# Side-chain replacements in a nanobody against a RidA family protein

The target is a RidA family protein from Rhodospirillales.

Target sequence: MKMINHQPATVHKPFSAYALATEVQDATRWLHISGQVGADSDGNPVEGIEGQLEAIFFKLGEILKEAGMDRTNLVKITIFLTRAEDAGVMRKVRDRFMAGHLCASSLLIVAGLSSPNWLAEVEAVAAA

Starting nanobody, numbered sequentially: QVQLVESGGGLVRTGGSLRLSCAASGSDLKDLVFKWYRQAPGLQREWIATIFITGYVDYASSVEGRFTGSRENEETVYLYLNNLEPEDTAVYYCEVIYFSTGRSYWGQGTQVTVSS

Computed backbone of the complex, before any changes:
């Protein structure tokens, strides 16, 4: 499998650590990861946005590992926040998790998630 | 390379308490998530707690309310074992996990023995 990030000269650079496009060639497996919320193993909300984001990305890592993958297999992530002021914390935790891996990304500020206890949700697609 | 040392195990009577510690040493000790496990003789290893970078602690239901995890700093965590019972007898293991890679390292374990 081959993964190629594109940066056309006529399009502005990404605003943070993501790729404008991630092309996948010759993948034999695709993993669609359901949106993860900031819950612990019992399904209880983790306290605070940073804790929730840490739990989210940790769970993404565990799901990838279960499929025999890691963060370098990530093609696209979509991040939902309920508060715009949390974007900085999200970028910090995301960049810590991704450790230099860049993939396609969307960040949305949404009116709410499935419960007011959730401050963030992240869904993802991976390939191998 | 990371090395982990667990300590604080020992012999204690039913109803007693112990504090276990897990200390990481080596290079590149950043963004570490710690897990505590235990393994009783003849049984599979049981996950008991995860201590996140933020200090949040996620407990297995089997130990919630009796065991308390805490994070001293980026390299050291504790597990406080309270109201111990004979079925808590096990070797207690620490695993450290790099948040960014999922690479993990294991300690040698520390024996906890609870007598009636």
């Amino acid at each position: 499998m081959k993964m190629i990030n594109h940066q056309p000269a006529t399009v502005h650079k990404p605003f943070s650590a993501y790729a404008l496009a991630t092309e996948v060639q010759d993948a034999t497996r695709w993993l669609h990861i359901s949106g993860q919320v900031g819950a612990d193993s019992d399904g209880n909300p983790v306290e605070g946005i940073e804790g929730q984001l840490e739990a989210i990305f940790f769970k993404l890592g565990e799901i990838l590992k279960e499929a025999g993958m890691d963060r370098t297999n990530l093609v696209k992530i979509t991040i939902f926040l309920t508060r715009a002021e949390d974007a900085g914390v999200m970028r910090k935790v995301r960049d810590r998790f991704m450790a230099g891996h860049l993939c396609a990304s969307s960040l949305l500020i949404v009116a709410g998630l499935s419960s007011p206890n959730w401050l963030a949700e992240v869904e993802a697609v991976a390939a191998a | 390379q990371v090395q982990l040392v667990e300590s604080g195990g020992g012999l204690v009577r039913t109803g007693g308490s112990l504090r276990l510690s897990c200390a990481a040493s080596g290079s590149d000790l950043k963004d570490l998530v710690f897990k505590w496990y235990r393994q009783a003789p003849g049984l599979q290893r049981e996950w008991i707690a995860t201590i996140f970078i933020t200090g949040y602690v996620d407990y297995a239901s089997s130990v919630e309310g009796r065991f308390t995890g805490s994070r001293e700093n980026e390299e050291t965590v504790y597990l406080y074992l309270n109201n111990l019972e004979p079925e808590d007898t096990a070797v207690y293991y620490c695993e450290v996990i790099y948040f960014s890679t999922g690479r993990s390292y294991w300690g040698q374990g520390t024996q906890v023995t609870v007598s009636s």

All structures and binding effects described here are computed predictions, not measurements.

1. F52W on the binder: predicted binding is sharply down against the starting design, which remains the current lead. In CDR2, Phe52 rests against target Glu54 and Phe58. With tryptophan there, the candidate has no reliable binding pose, suggesting that the larger ring does not fit.

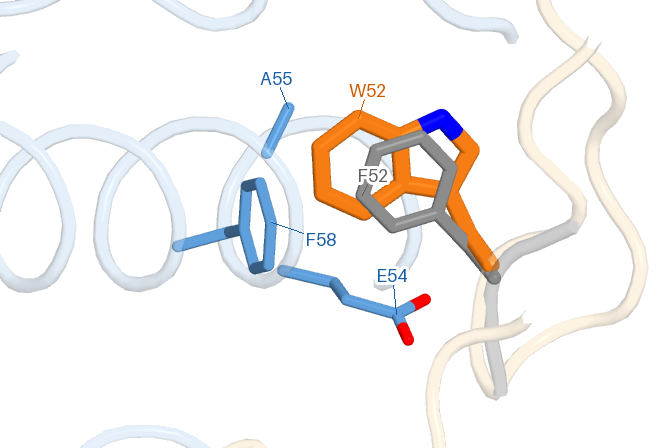
F52W beside target Glu54, Ala55 and Phe58, with the old side chain gray, the new one orange and target residues blue. Throughout, dashed lines are the polar contacts of just the one model drawn; some don't hold up in repeat predictions, and the text doesn't count them.

2. The D31S+F52Y+I97M replacements severely compromise predicted affinity. In the lead, Asp31 of CDR1 forms a salt bridge with target Arg96, while Phe52 and CDR3's Ile97 both touch target Phe58. The candidate cannot be placed confidently. Losing the charge pair or disturbing the packing could each be responsible.

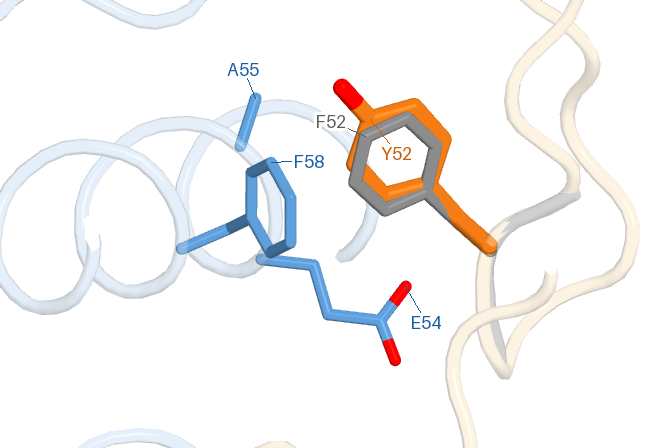
F52Y with target Glu54, Ala55 and Phe58.

3. Modelled binding by the I53K+Y56H+Y59H variant surpasses that of the current lead, and all three CDR2 replacements carry forward. Lys53 keeps the backbone hydrogen bond to target Glu54, but loses isoleucine's packing and brings a positive charge near target Arg96. His56 still touches target Val46 but gives up tyrosine's hydrogen bond and packing with target Asp40. Position 59 stays peripheral.

Elsewhere, binder Thr54 gains packing against target Glu54, binder Phe99 gains a backbone hydrogen bond to target Arg71, and binder Asp58 is no longer near the like charge of target Asp42. These adjustments may explain the gain, though no single replacement can be credited.

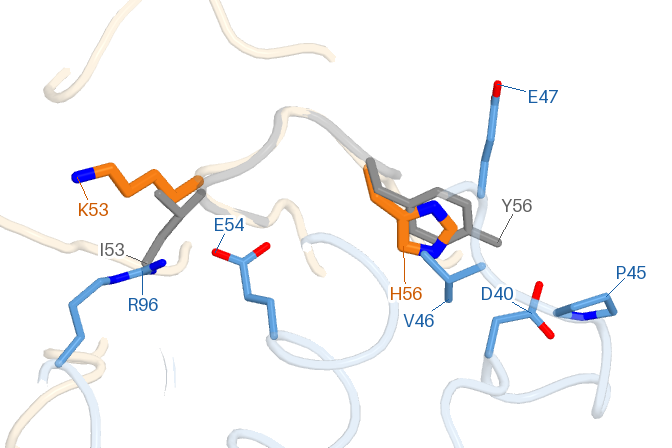
Y56H and I53K with target Asp40, Val46, Glu54 and Arg96.

4. For the D58M variant, we'd expect binding to be much weaker than the current lead's. Asp58 in CDR2 lies against target Asp40 and Ser41, hydrogen bonding to the serine's backbone and side chain. Methionine yields no dependable pose, so those bonds probably outweigh any repulsion between the two aspartates.

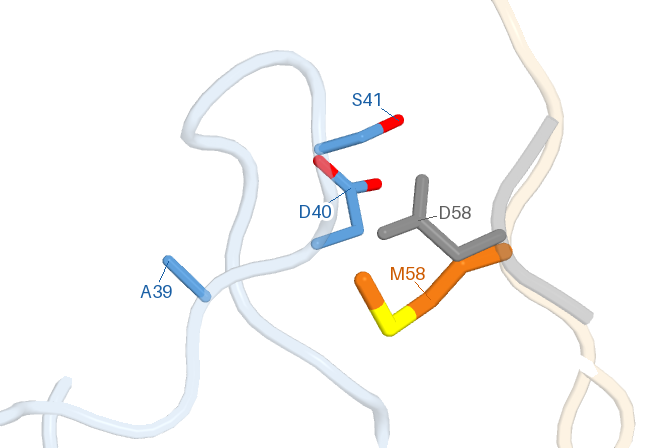
D58M near target Ala39, Asp40 and Ser41.

5. In the S104I variant, the modelled interaction with the target is weakened. Ser104 in CDR3 only grazes target Lys65, whereas isoleucine packs against it. The added contact does not explain the decline, and the lead keeps its serine.

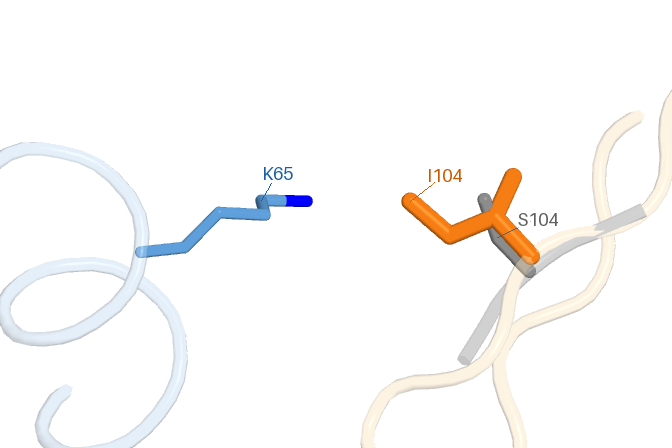
S104I next to target Lys65.

6. D58N on the binder: computed binding is far down against the current lead. Asparagine nearly matches aspartate in shape, yet the candidate's placement becomes uncertain. The hydrogen bonds to target Ser41 may depend on a carboxylate, which offers two accepting oxygens where an amide has one.

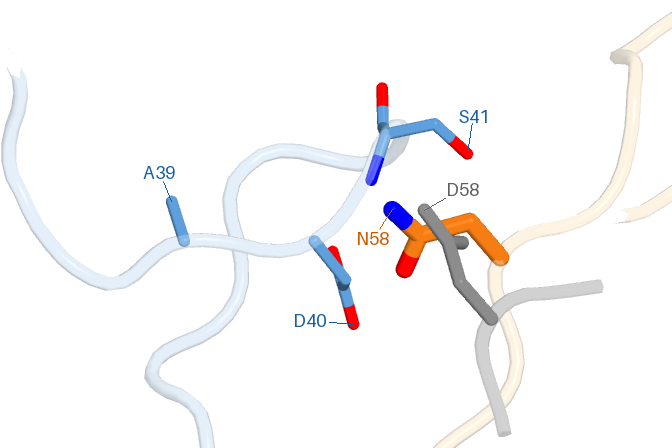
D58N with target Ala39, Asp40 and Ser41.

7. The V33T+K35M+S100D replacements greatly reduce predicted affinity, leaving no trustworthy pose. In the lead's CDR1, Val33 and Lys35 contact target Phe58, and Lys35 forms a salt bridge with target Glu62. Ser100 in CDR3 makes a backbone hydrogen bond to target Arg71. Methionine cannot keep the salt bridge, but that cost cannot be separated from the other changes.

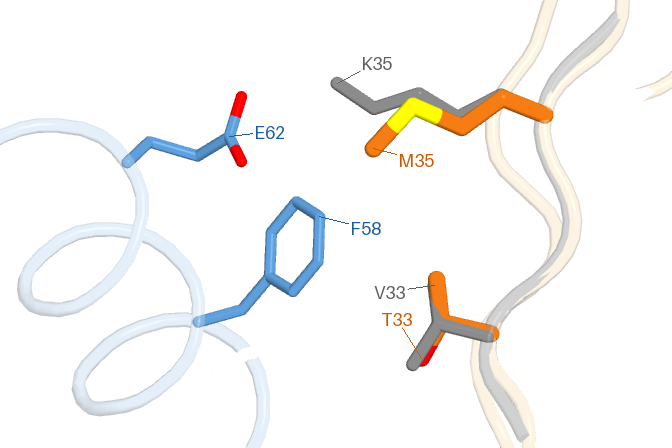
K35M and V33T overlaid on the earlier pose, with target Phe58 and Glu62.

8. Predicted binding by the S100K variant trails far behind that of the current lead. Serine's backbone hydrogen bond puts this position beside target Arg71, so lysine may introduce charge repulsion or crowding. Without a reliable pose, both remain inferences.

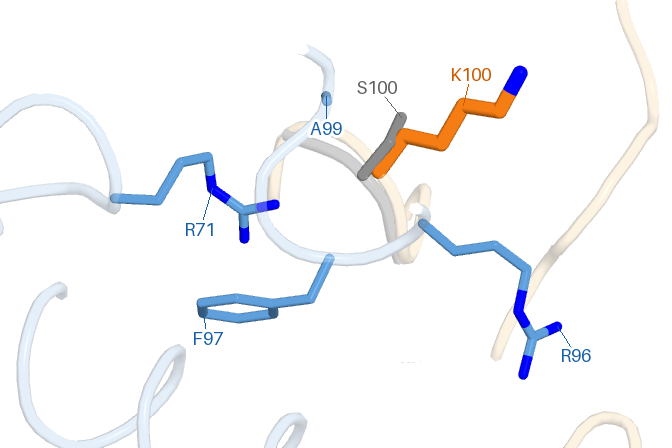
S100K among target Arg71, Arg96, Phe97 and Ala99.

9. For the G102F variant, we'd expect much stronger binding, and it becomes the current lead. Gly102 in CDR3 hardly reaches target Lys65 and Arg71, while the new ring lies against Phe58, Gly61 and Glu62 on a target helix. Having no side chain, target Gly61 plausibly leaves room for it. Binder Ser100 also gains contact with target Phe97. Binder Phe99 and Ser100 lose their backbone hydrogen bonds to target Arg71, but the added packing appears to more than compensate.

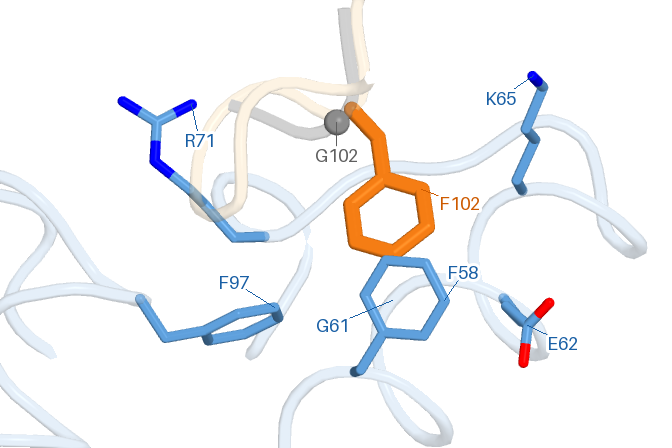
G102F with target Phe58, Gly61, Glu62, Lys65, Arg71 and Phe97.

10. In the T50D variant, the predicted interaction is greatly weakened. Thr50 in CDR2 just brushes target Phe58, yet with aspartate no convincing complex emerges. A charge beside this hydrophobic patch may have to shed water without finding a partner.

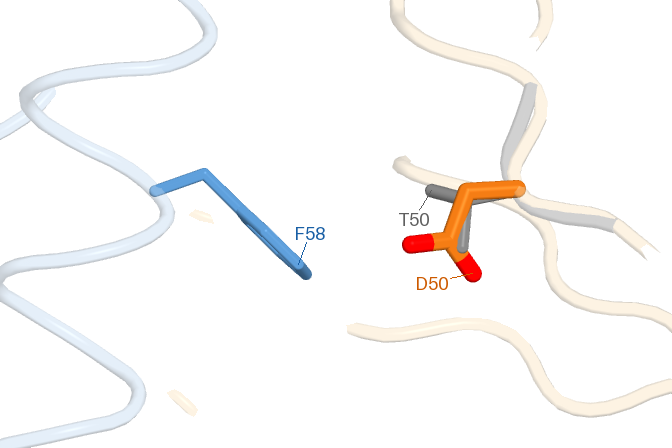
T50D overlaid on the earlier pose, near target Phe58.

11. F52G on the binder: modelled binding is steeply down against the current lead. Glycine removes the ring that covers target Glu54 and Phe58, and the pose becomes uncertain. A likely cause is the gap left behind, perhaps with a looser CDR2 backbone.

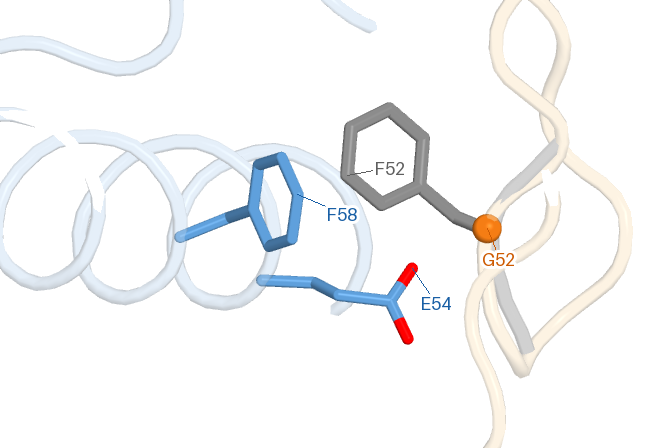
F52G overlaid on the earlier pose, with target Glu54 and Phe58.

12. The K53N+F99K+T101K replacements severely compromise computed affinity, with no dependable pose. The lead's Phe99 nestles among target Glu54, Phe57, Phe58, Val93, Arg96 and Phe97, a largely hydrophobic pocket that should suit lysine poorly. However, the candidate also alters position 53 beside target Glu54 and adds positive charge where Thr101 skims target Arg71, so the cause is not isolated.

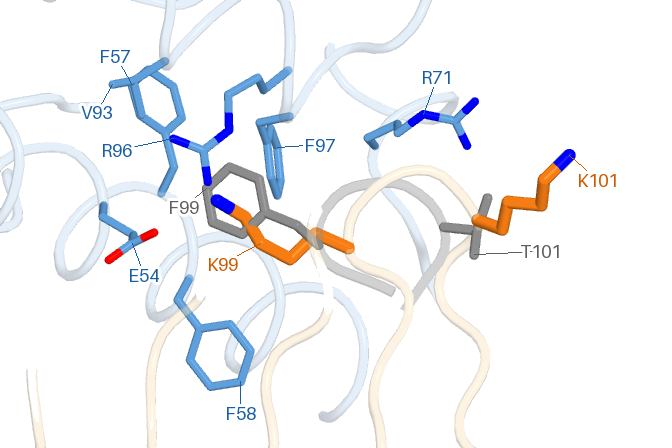
F99K and T101K overlaid on the earlier pose, with target Phe57, Phe58, Arg71, Val93 and Phe97.

13. Expected binding by the K53R+T101W+F102D variant falls far short of the current lead's, and its placement is unreliable. Arg53 keeps a positive charge, and Trp101 adds bulk near target Arg71. Asp102 trades the ring lying on the target helix for an acid that target Glu62 could repel. That is a plausible cause, though all three may contribute.

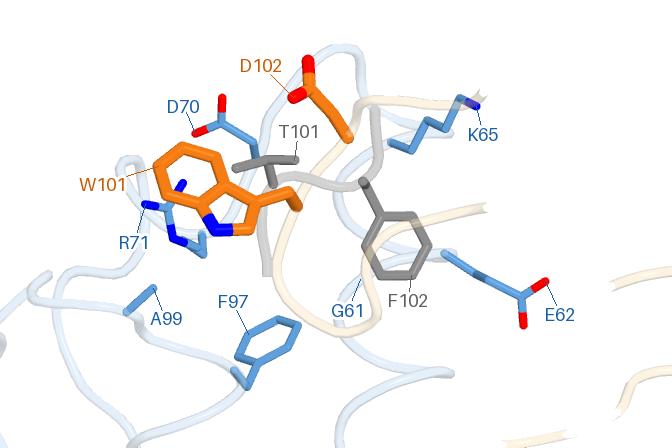
F102D and T101W overlaid on the earlier pose, with target Gly61, Glu62, Arg71 and Phe97.

14. For the F52R variant, we'd expect binding to be far weaker than the current lead's. Arginine could in principle pair with target Glu54, but no credible pose results. Together with the tryptophan and glycine candidates, this suggests that packing against target Phe58 depends on phenylalanine's size and nonpolar character.

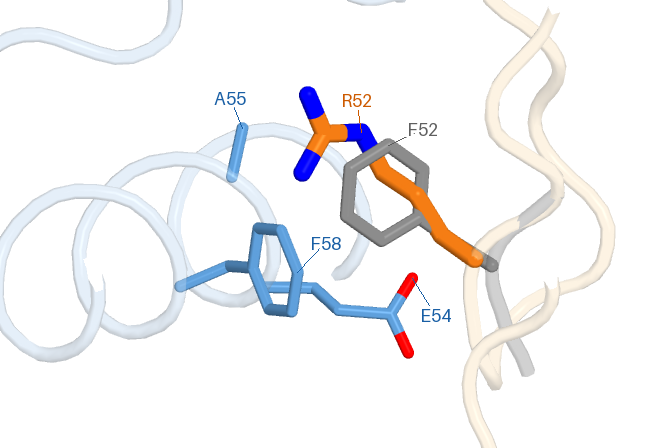
F52R overlaid on the earlier pose, with target Glu54, Ala55 and Phe58.

15. In the V33T variant, the computed interaction is greatly weakened, and the complex is poorly defined. Threonine swaps one of valine's methyl groups for a hydroxyl, probably a poor partner for target Phe58. This replacement alone could account for candidate 7, although that does not clear the other two.

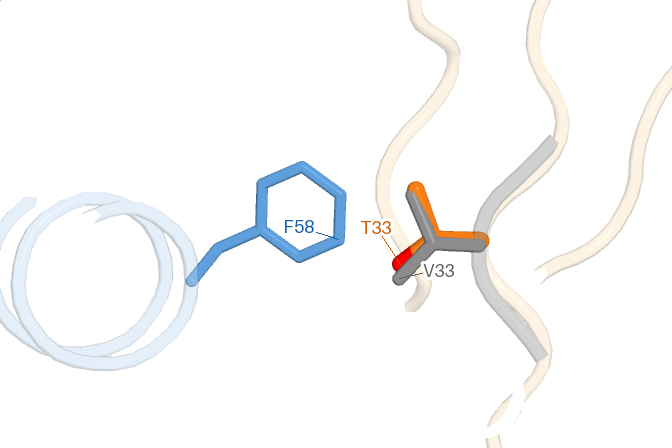
V33T overlaid on the earlier pose, beside target Phe58.

16. D58W on the binder: predicted binding is down against the current lead. Tryptophan still touches target Asp40 and Ser41 and reaches target Ala55 and Phe58, but loses both hydrogen bonds to the serine. Binder Thr50 now packs against target Phe58, and binder His56 hydrogen bonds to the backbone of target Glu47. These additions seem to make up only partly for aspartate's bonds.

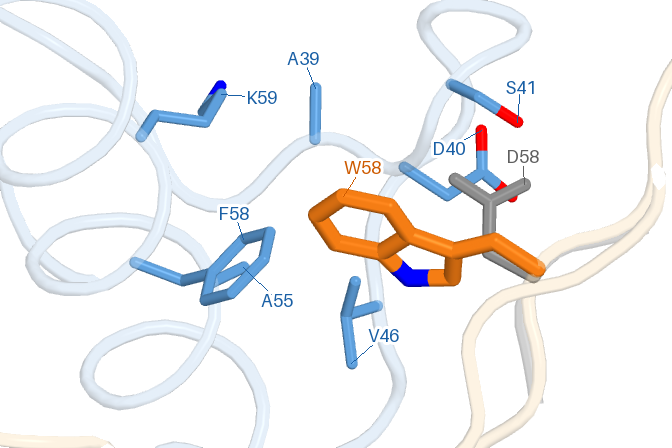
D58W with target Asp40, Ser41, Val46, Ala55 and Phe58.

17. The K53I replacement boosts predicted affinity, and this candidate becomes the current lead. Restoring the original isoleucine keeps the backbone hydrogen bond to target Glu54, regains packing against it and removes a like charge near target Arg96. The gain in candidate 3 therefore probably came from one or both histidines.

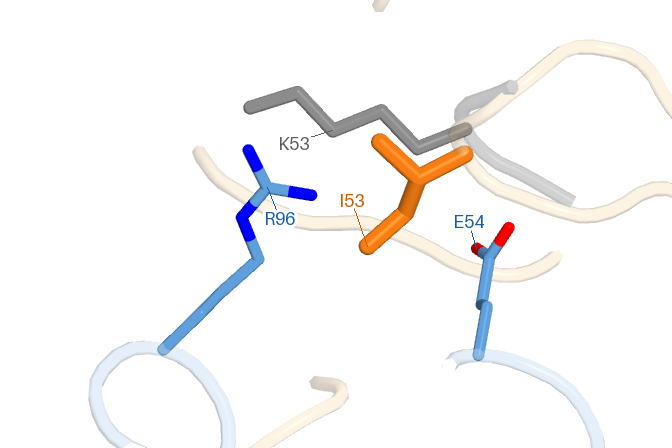
K53I with target Glu54 and Arg96.

The best design overall carries Y56H+Y59H+G102F. It has a confidently modelled interface and is predicted to bind far better than the starting nanobody.

Final sequence: QVQLVESGGGLVRTGGSLRLSCAASGSDLKDLVFKWYRQAPGLQREWIATIFITGHVDHASSVEGRFTGSRENEETVYLYLNNLEPEDTAVYYCEVIYFSTFRSYWGQGTQVTVSS

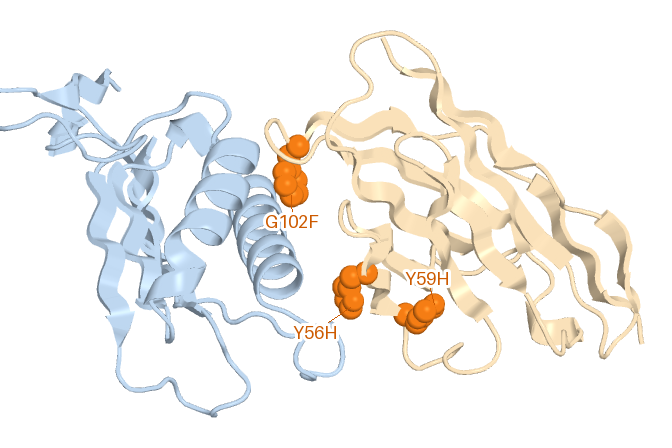
The final complex, with the target pale blue, the binder pale orange and side chains that differ from the start as orange spheres.

The predictions favor a binder that surrounds target Phe58 with nonpolar surface, supplied here by Val33, Phe52, Ile97, Phe99 and Phe102. Binder Phe99 reaches into the pocket lined by target Phe57, Val93 and Phe97, while the ring at binder position 102 gives the clearest single gain.

Around this core, the favored design keeps Asp58 for its hydrogen bonds to target Ser41, and Ile53 and Thr54 against target Glu54. Binder Asp31 and Lys35 pair with target Arg96 and Glu62, respectively, though neither salt bridge is tested alone. Nor are the histidines at binder positions 56 and 59.

The predictions argue against resizing binder Phe52, making positions 33 or 50 more polar, placing lysine at 53 or 100 near the target's arginines, and trading Asp58's hydrogen bonds for bulk. Extra contact, as with isoleucine at 104, is not enough on its own.